# A minibinder against a DUF1330 protein

A methionine, its flexible, nonpolar side chain carried on a helix just after a glutamate and a lysine, marked the binding site on our target, a DUF1330 domain-containing protein from Bacteroidota.

The target sequence: MAITLMVSIKVEDFAKWKAAFDAAASMREKMGIKILGIFQEVVDERSVSLISEYPSLEVAKAILASPEWEAAQQKAGVIGGFQVTYFNKVQ

The starting minibinder, 71 residues long: SELVVSEVPVNFEEVLAIAKEALRRLKRAGDSDAARAALRLFRQYQQSDPEERKIFGRILKEIYQIARAEQ

Structure prediction before any mutation:
Amino acid sequence: MAITLMVSIKVEDFAKWKAAFDAAASMREKMGIKILGIFQEVVDERSVSLISEYPSLEVAKAILASPEWEAAQQKAGVIGGFQVTYFNKVQ
Amino acid sequence: SELVVSEVPVNFEEVLAIAKEALRRLKRAGDSDAARAALRLFRQYQQSDPEERKIFGRILKEIYQIARAEQ
């Protein structure tokens, strides 16, 4: 019952955000998070979408509710547009 | 019964109690994937330095609170 998340954000600078994202890879692995894809909007490179797999809906809710997660977004330069959608994988 | 939980649970006895209660509730609800994930997170807590323990302890607290609210 792994859960798929689509997260869409606006970042102040893509390179800054990507560096912070890459630096968190060990912590994501410890939390059981798998990155399935990272996408930039075709015109605005600061509009970023991620497709990820989390171990369960409960774990995803707990992580996204944590102050540490929110602080990491702000530190990475996420400036808005935050949208999260939870999906069941059908295929 | 409900646990009294610190704002940031880092003490081993407290985090163990949180993890046990979260697992009990998740297994009772039939959510084996969430229970397995909670157990993995507790193992990560045990292997973590003091700074990472804060992160895992807080995540385990949130899982417990979600599991409690769903019962």

Every structure here, and every gain or loss in binding, was computed rather than measured. Mutations were always in the binder, and each variant was compared with the best design so far, the parent sequence.

## Helices 2 and 3 around target Met31

We begin with A34V and R40Y in the binder's helix 2. Ala34 had rested against target Glu58, and Arg40 had hydrogen-bonded to the backbone of target Glu29. Predicted affinity decreased, and no reliable complex emerged. Losing that bond or crowding position 34 could have been responsible.

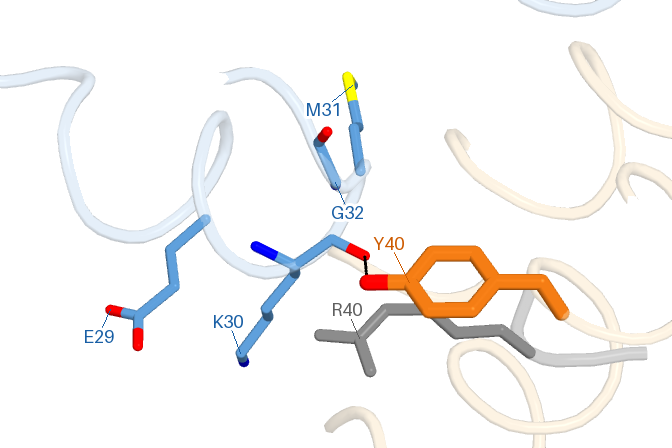
R40Y beside target Glu29 and Lys30, with the old side chain gray, the new one orange and target residues blue. The close-ups each come from a single predicted structure, whose polar contacts are dashed; the text counts only contacts that most of the models share.

Next came D31N and L41Y. The binder's loop residue Asp31 had sat near the like-charged target Glu58, while Leu41 touched target Met31. This variant was predicted to bind better and became the parent sequence. Asn31 hydrogen-bonded to Glu58, probably relieving repulsion. Tyr41 kept the Met31 contact, bonded to its backbone and reached target Val59. Either mutation could have helped.

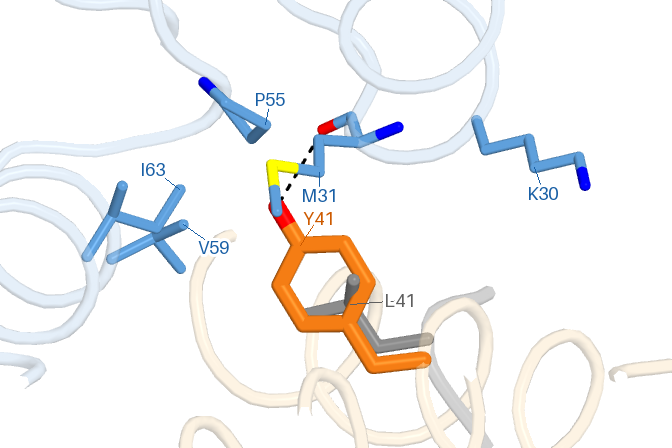
L41Y among target Met31, Pro55 and Val59.

Q44E and I59V changed a glutamine lying against target Lys30 and a helix 3 isoleucine touching target Met31 and Ile63. Predicted affinity increased, and both were kept. Glu44 stayed against Lys30, while Val59 retained only Ile63. Opposite charges may have helped, although no salt bridge appeared at Glu44.

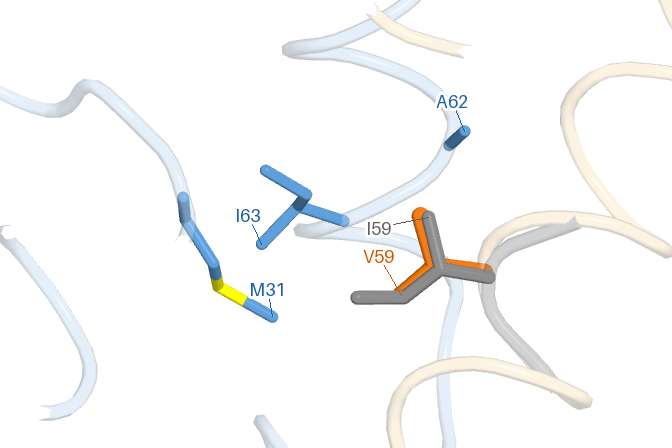
I59V near target Met31 and Ile63.

Y41W, R58N and E70R followed. Tyr41 had held target Met31 and Val59, Arg58 had formed a salt bridge with target Glu68, and Glu70 had sat near target Glu58. By the model, this variant was far less likely to bind, and its placement was uncertain. Perhaps tryptophan could not reproduce tyrosine's fit, though nothing isolated that mutation.

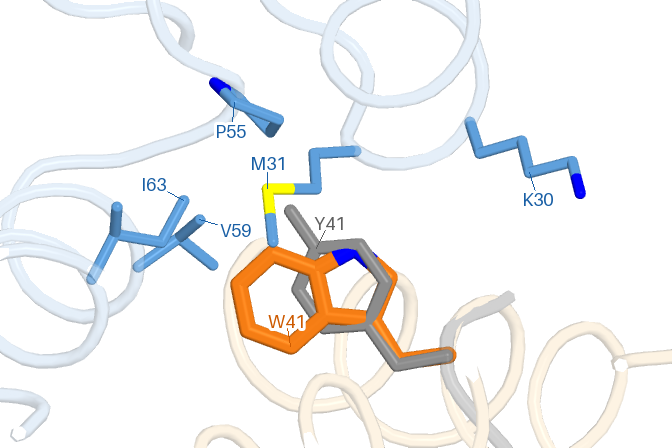
Y41W beside target Met31 and Val59.

## The target's Glu68 edge and the neighboring nonpolar patch

I55F, alone, replaced a helix 3 isoleucine that leaned on target Glu68. Predicted affinity decreased. Phenylalanine kept that contact and added target Met27 and Met31, so the contacts did not explain the loss. Touching more of a target need not mean fitting it better.

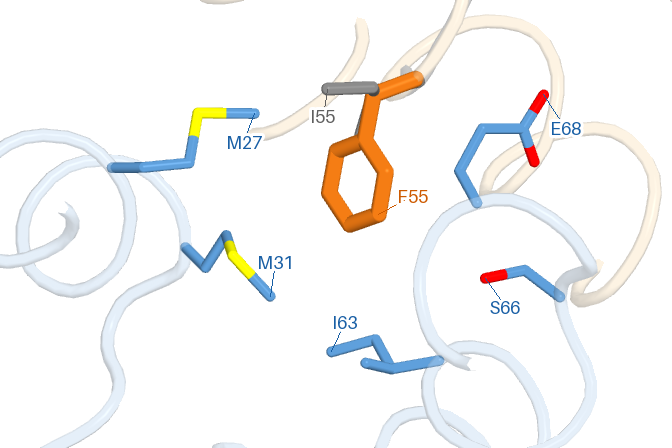
I55F among target Met27, Met31 and Glu68.

Another variant combined A34M, R58K, E62D and I66A. Ala34 had only grazed the target; Arg58 had paired with target Glu68, Glu62 had touched target Ala62, and Ile66 had covered target Glu58, Lys61 and Ala62. It was predicted to bind much worse, with no dependable arrangement. Stripping nonpolar surface from position 66 and enlarging position 34 were plausible causes.

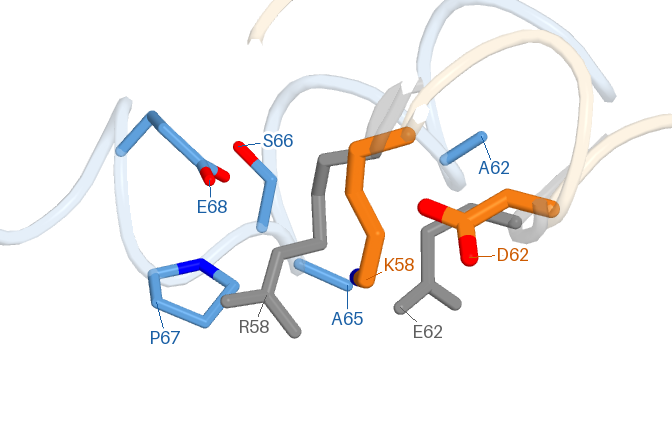
R58K and E62D near target Ala62 and Glu68.

A34H, Y41I and I55Y altered the binder's lightly touching alanine, its tyrosine on target Met31 and its isoleucine on target Glu68. Predicted affinity fell sharply, and the model could not settle on a complex. Isoleucine lacks tyrosine's hydroxyl, and the new rings may also have been hard to accommodate.

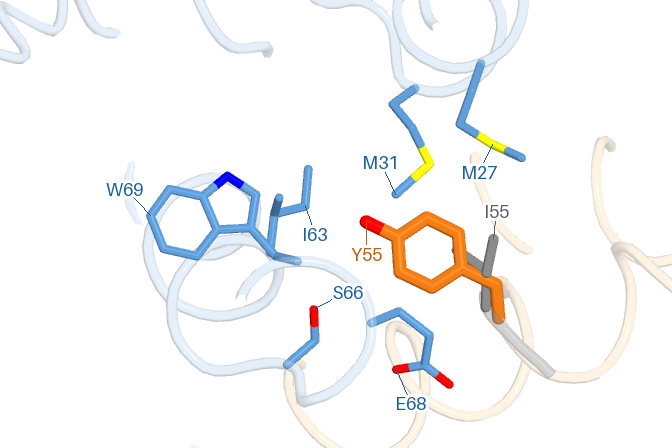
I55Y beside target Met27, Glu68 and Trp69.

R40Q, Y41N, R58L and E70V came together. Arg40 and Tyr41 had bonded to the target backbone from Glu29 to Met31, Arg58 had paired with target Glu68, and Glu70 had neighbored target Glu58. Binding became far less likely, by the model, and no trustworthy structure resulted. The shorter side chains at 40 and 41 may have fallen short of that backbone.

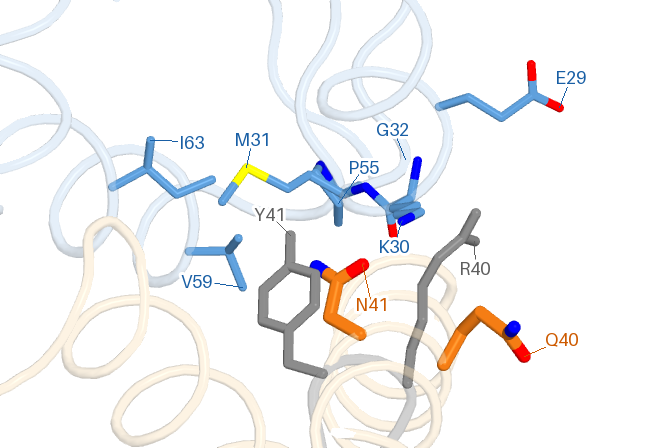
Y41N and R40Q, laid onto the parent sequence's pose, near target Glu29, Lys30 and Met31.

Then came Y41V, E44K, E52L and E70K. Tyr41 had gripped target Met31, Glu44 and Glu52 had met target Lys30, the latter through a salt bridge, and Glu70 had lain near target Glu58. Predicted affinity decreased greatly, leaving the interface undefined. Besides losing the tyrosine, this variant probably confronted Lys30 with a positive charge where acids had been.

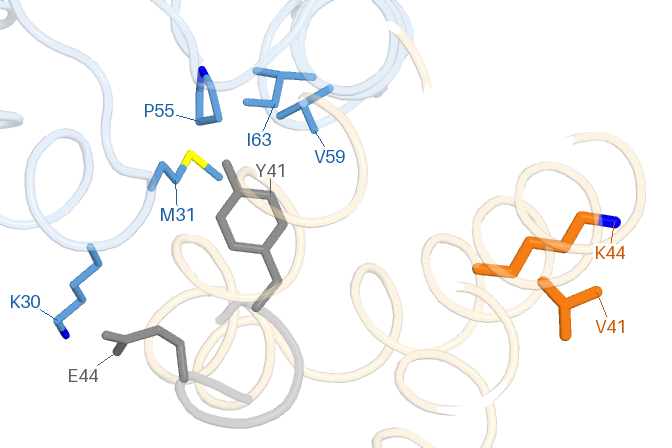
Y41V and E44K, laid onto the parent sequence's pose, near target Lys30 and Met31.

## Around target Glu58

I63L changed the binder's Ile63, in helix 3, which had only brushed target Val59 and Ala62. The variant was predicted to bind better and was carried forward. Leu63 settled against target Glu58, Val59 and Ala62. Leucine is the same size but branches farther from the backbone, which likely put its bulk within reach of the target helix.

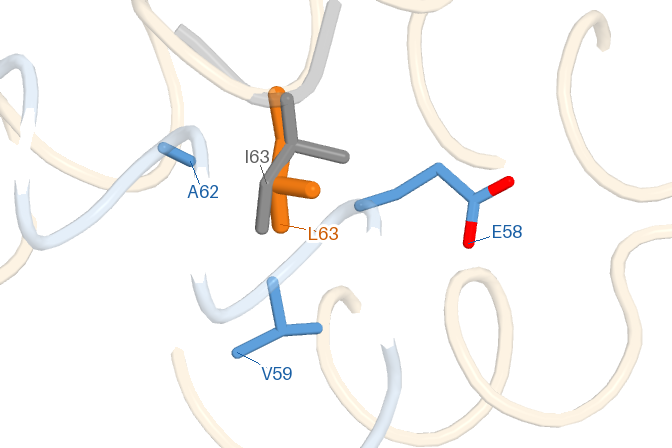
I63L against target Glu58, Val59 and Ala62.

N31F arrived with Q47K, R68K and E70Q. By now Asn31 scarcely met target Glu58, Glu70 remained near that same acid, and Gln47 and Arg68 had no lasting target contact. Predicted affinity increased, giving a new parent sequence. Phe31 and the binder's Ala34 now lay against Glu58, while the other new residues made no steady contact. Covering the glutamate's carbon chain and removing a nearby negative charge could both have contributed.

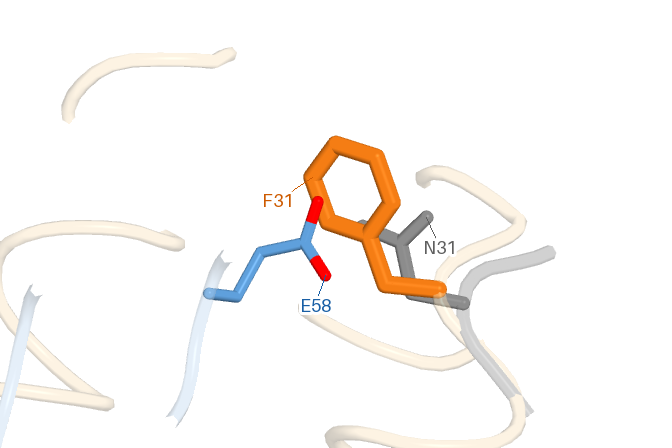
N31F beside target Glu58.

F31S, E44Q, V59I and E62R replaced residues touching target Glu58, Lys30, Ile63 and Ala62, respectively. The model found this variant less likely to bind. Ser31 and the binder's Gln70 hydrogen-bonded to Glu58, and Arg62 added target Ala65, but binder Ile55 lost a contact with target Met27, as did Arg58 with target Ser66. The new bonds apparently did not repay the lost packing or the reversal of earlier mutations.

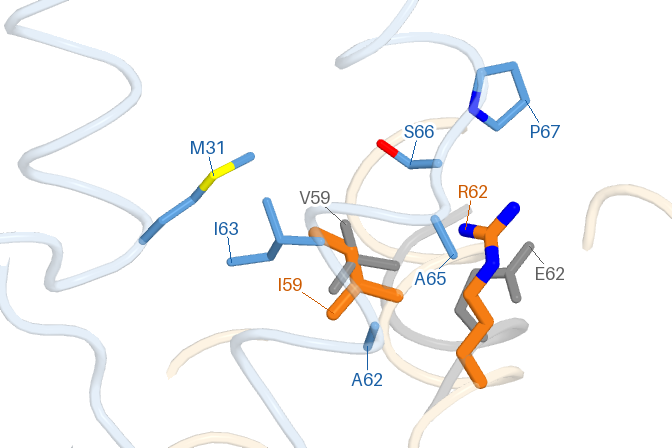
E62R and V59I near target Ala62, Ile63 and Ala65.

A34G and Q46R changed the alanine resting on target Glu58 and a glutamine with no stable partner on the target. Predicted affinity decreased. Gly34 bonded to Glu58 through its backbone, and Arg46 stayed unengaged. Glycine probably cost both a methyl group's packing and some helix stability.

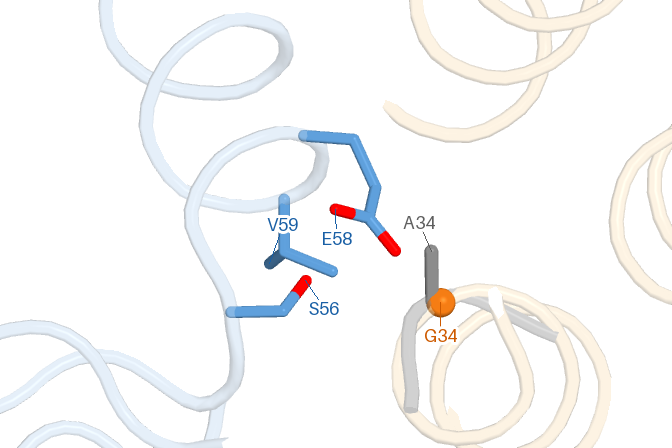
A34G near target Ser56, Glu58 and Val59.

Consider next F31L, A37N, E44A and L63E. Phe31 and Leu63 had both contacted target Glu58, Ala37 had skimmed target Pro55 and Val59, and Glu44 had met target Lys30. This variant was predicted to bind far worse and could not be placed reliably. Glu63 was a natural suspect, bringing an acid to a nonpolar contact beside another acid.

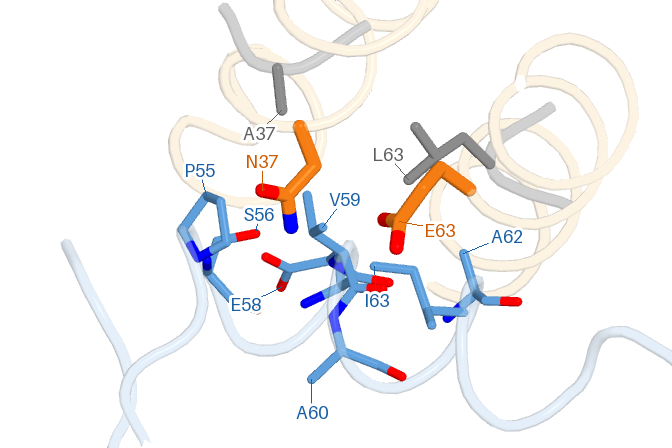
L63E and A37N, laid onto the parent sequence's pose, near target Pro55, Glu58 and Val59.

## Across the site, from target Glu68 to Glu58

I18V, R58T and E62G were tried together. Ile18, in helix 1, had no steady target contact; Arg58 had lain along target Ser66 and Pro67 and paired with Glu68; Glu62 had touched target Ala62. Predicted affinity increased, and all three were kept. Thr58 touched Ser66 and hydrogen-bonded to Glu68, while Gly62 hardly reached Ala62. The salt bridge was dispensable here, but these contacts did not explain the gain.

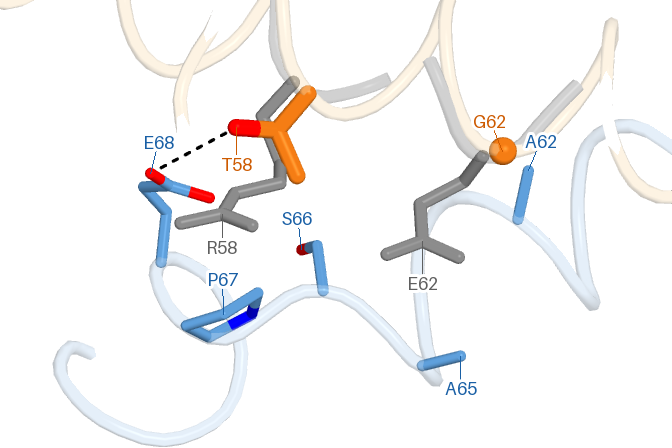
R58T and E62G near target Ala62, Ser66 and Glu68.

A34G returned, now with I55R. Ala34 had touched target Glu58, and Ile55 target Met27 and Glu68. By the model, binding was much less likely. Gly34 made only glancing contact, while Arg55 added target Met31 but formed no salt bridge with Glu68. A charge among methionines may have compounded the cost of glycine.

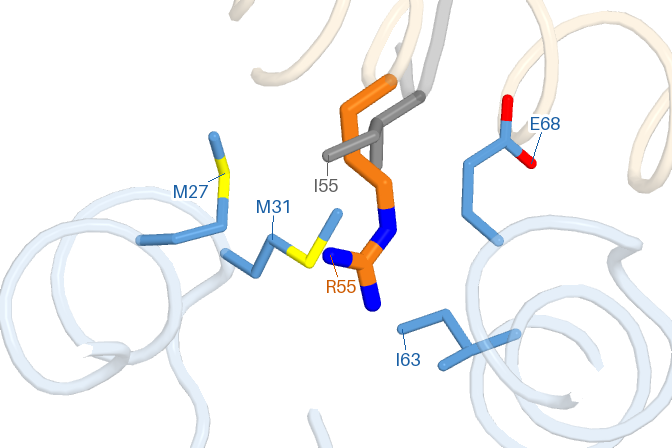
I55R among target Met27, Met31 and Glu68.

F31N and Y41L restored earlier residues in place of the rings on target Glu58 and Met31. Predicted affinity dropped steeply. Asn31 hydrogen-bonded to Glu58, and Leu41 still touched Met31 but lacked the backbone bond and the contact with target Val59. This supported a dual role for tyrosine, although removing Phe31 could also have mattered.

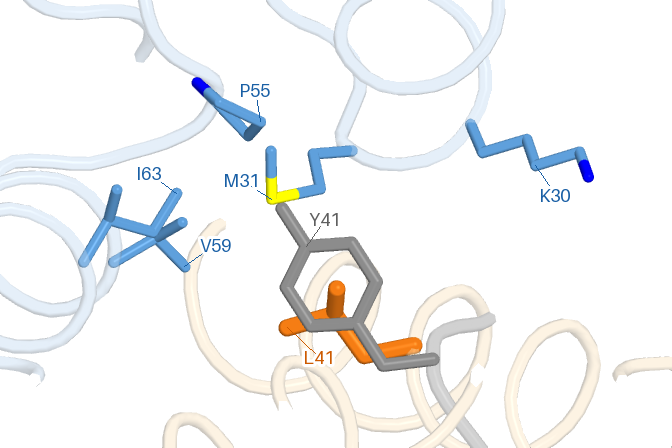
Y41L beside target Met31 and Val59.

A34F, E52Q and L63F changed Ala34 and Leu63, both against target Glu58, and Glu52, which touched target Met27 and paired with Lys30. The variant was predicted to bind far worse, without a credible complex. The rings may have crowded each other, and neutral glutamine could not preserve the salt bridge.

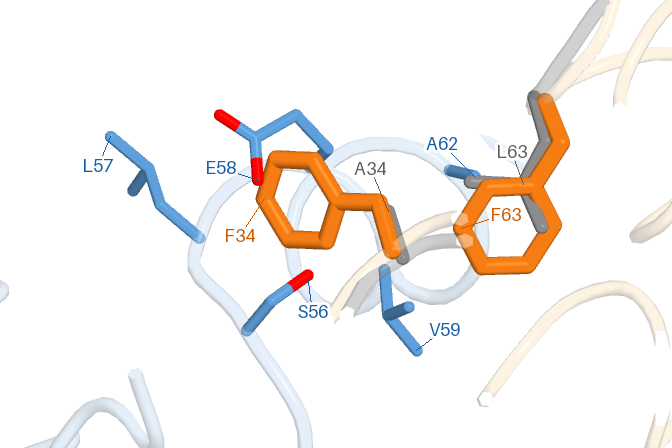
L63F and A34F, laid onto the parent sequence's pose, near target Glu58, Val59 and Ala62.

## The whole interface

The best design was the variant that introduced I18V, R58T and E62G. Relative to the start, it also carried D31F, L41Y, Q44E, Q47K, I59V, I63L, R68K and E70Q. It was predicted to bind far better than the starting design, with a confidently modelled interface.

Its sequence: SELVVSEVPVNFEEVLAVAKEALRRLKRAGFSDAARAALRYFREYQKSDPEERKIFGTVLKGLYQIAKAQQ

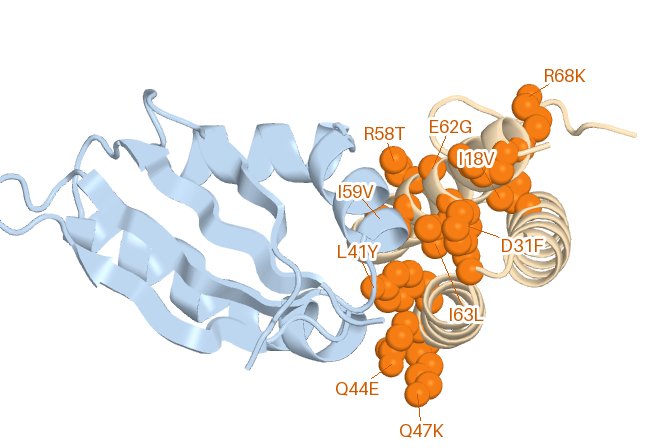
The final complex, with the target pale blue, the binder pale orange and side chains that differ from the start as orange spheres.

So what did this target want? The predictions favored tyrosine at binder position 41, covering target Met31 and Val59 and joining Arg40 in bonding to the target backbone. They favored acids at 44 and 52 around target Lys30, and a nonpolar helix 3 face of Ile55, Phe56, Val59, Leu63 and Ile66, though Phe56 was never varied. Near target Glu58, they preferred phenylalanine at 31, alanine at 34 and neutral glutamine at 70, while threonine at 58 sufficed for target Glu68.

The predictions disfavored variants that replaced binder Tyr41 or Ala34, enlarged Ile55, removed the charge of Glu52, or put an acid or a ring at position 63. Only I55F and I63L were tested alone, so the other preferences remained inferences from combined mutations.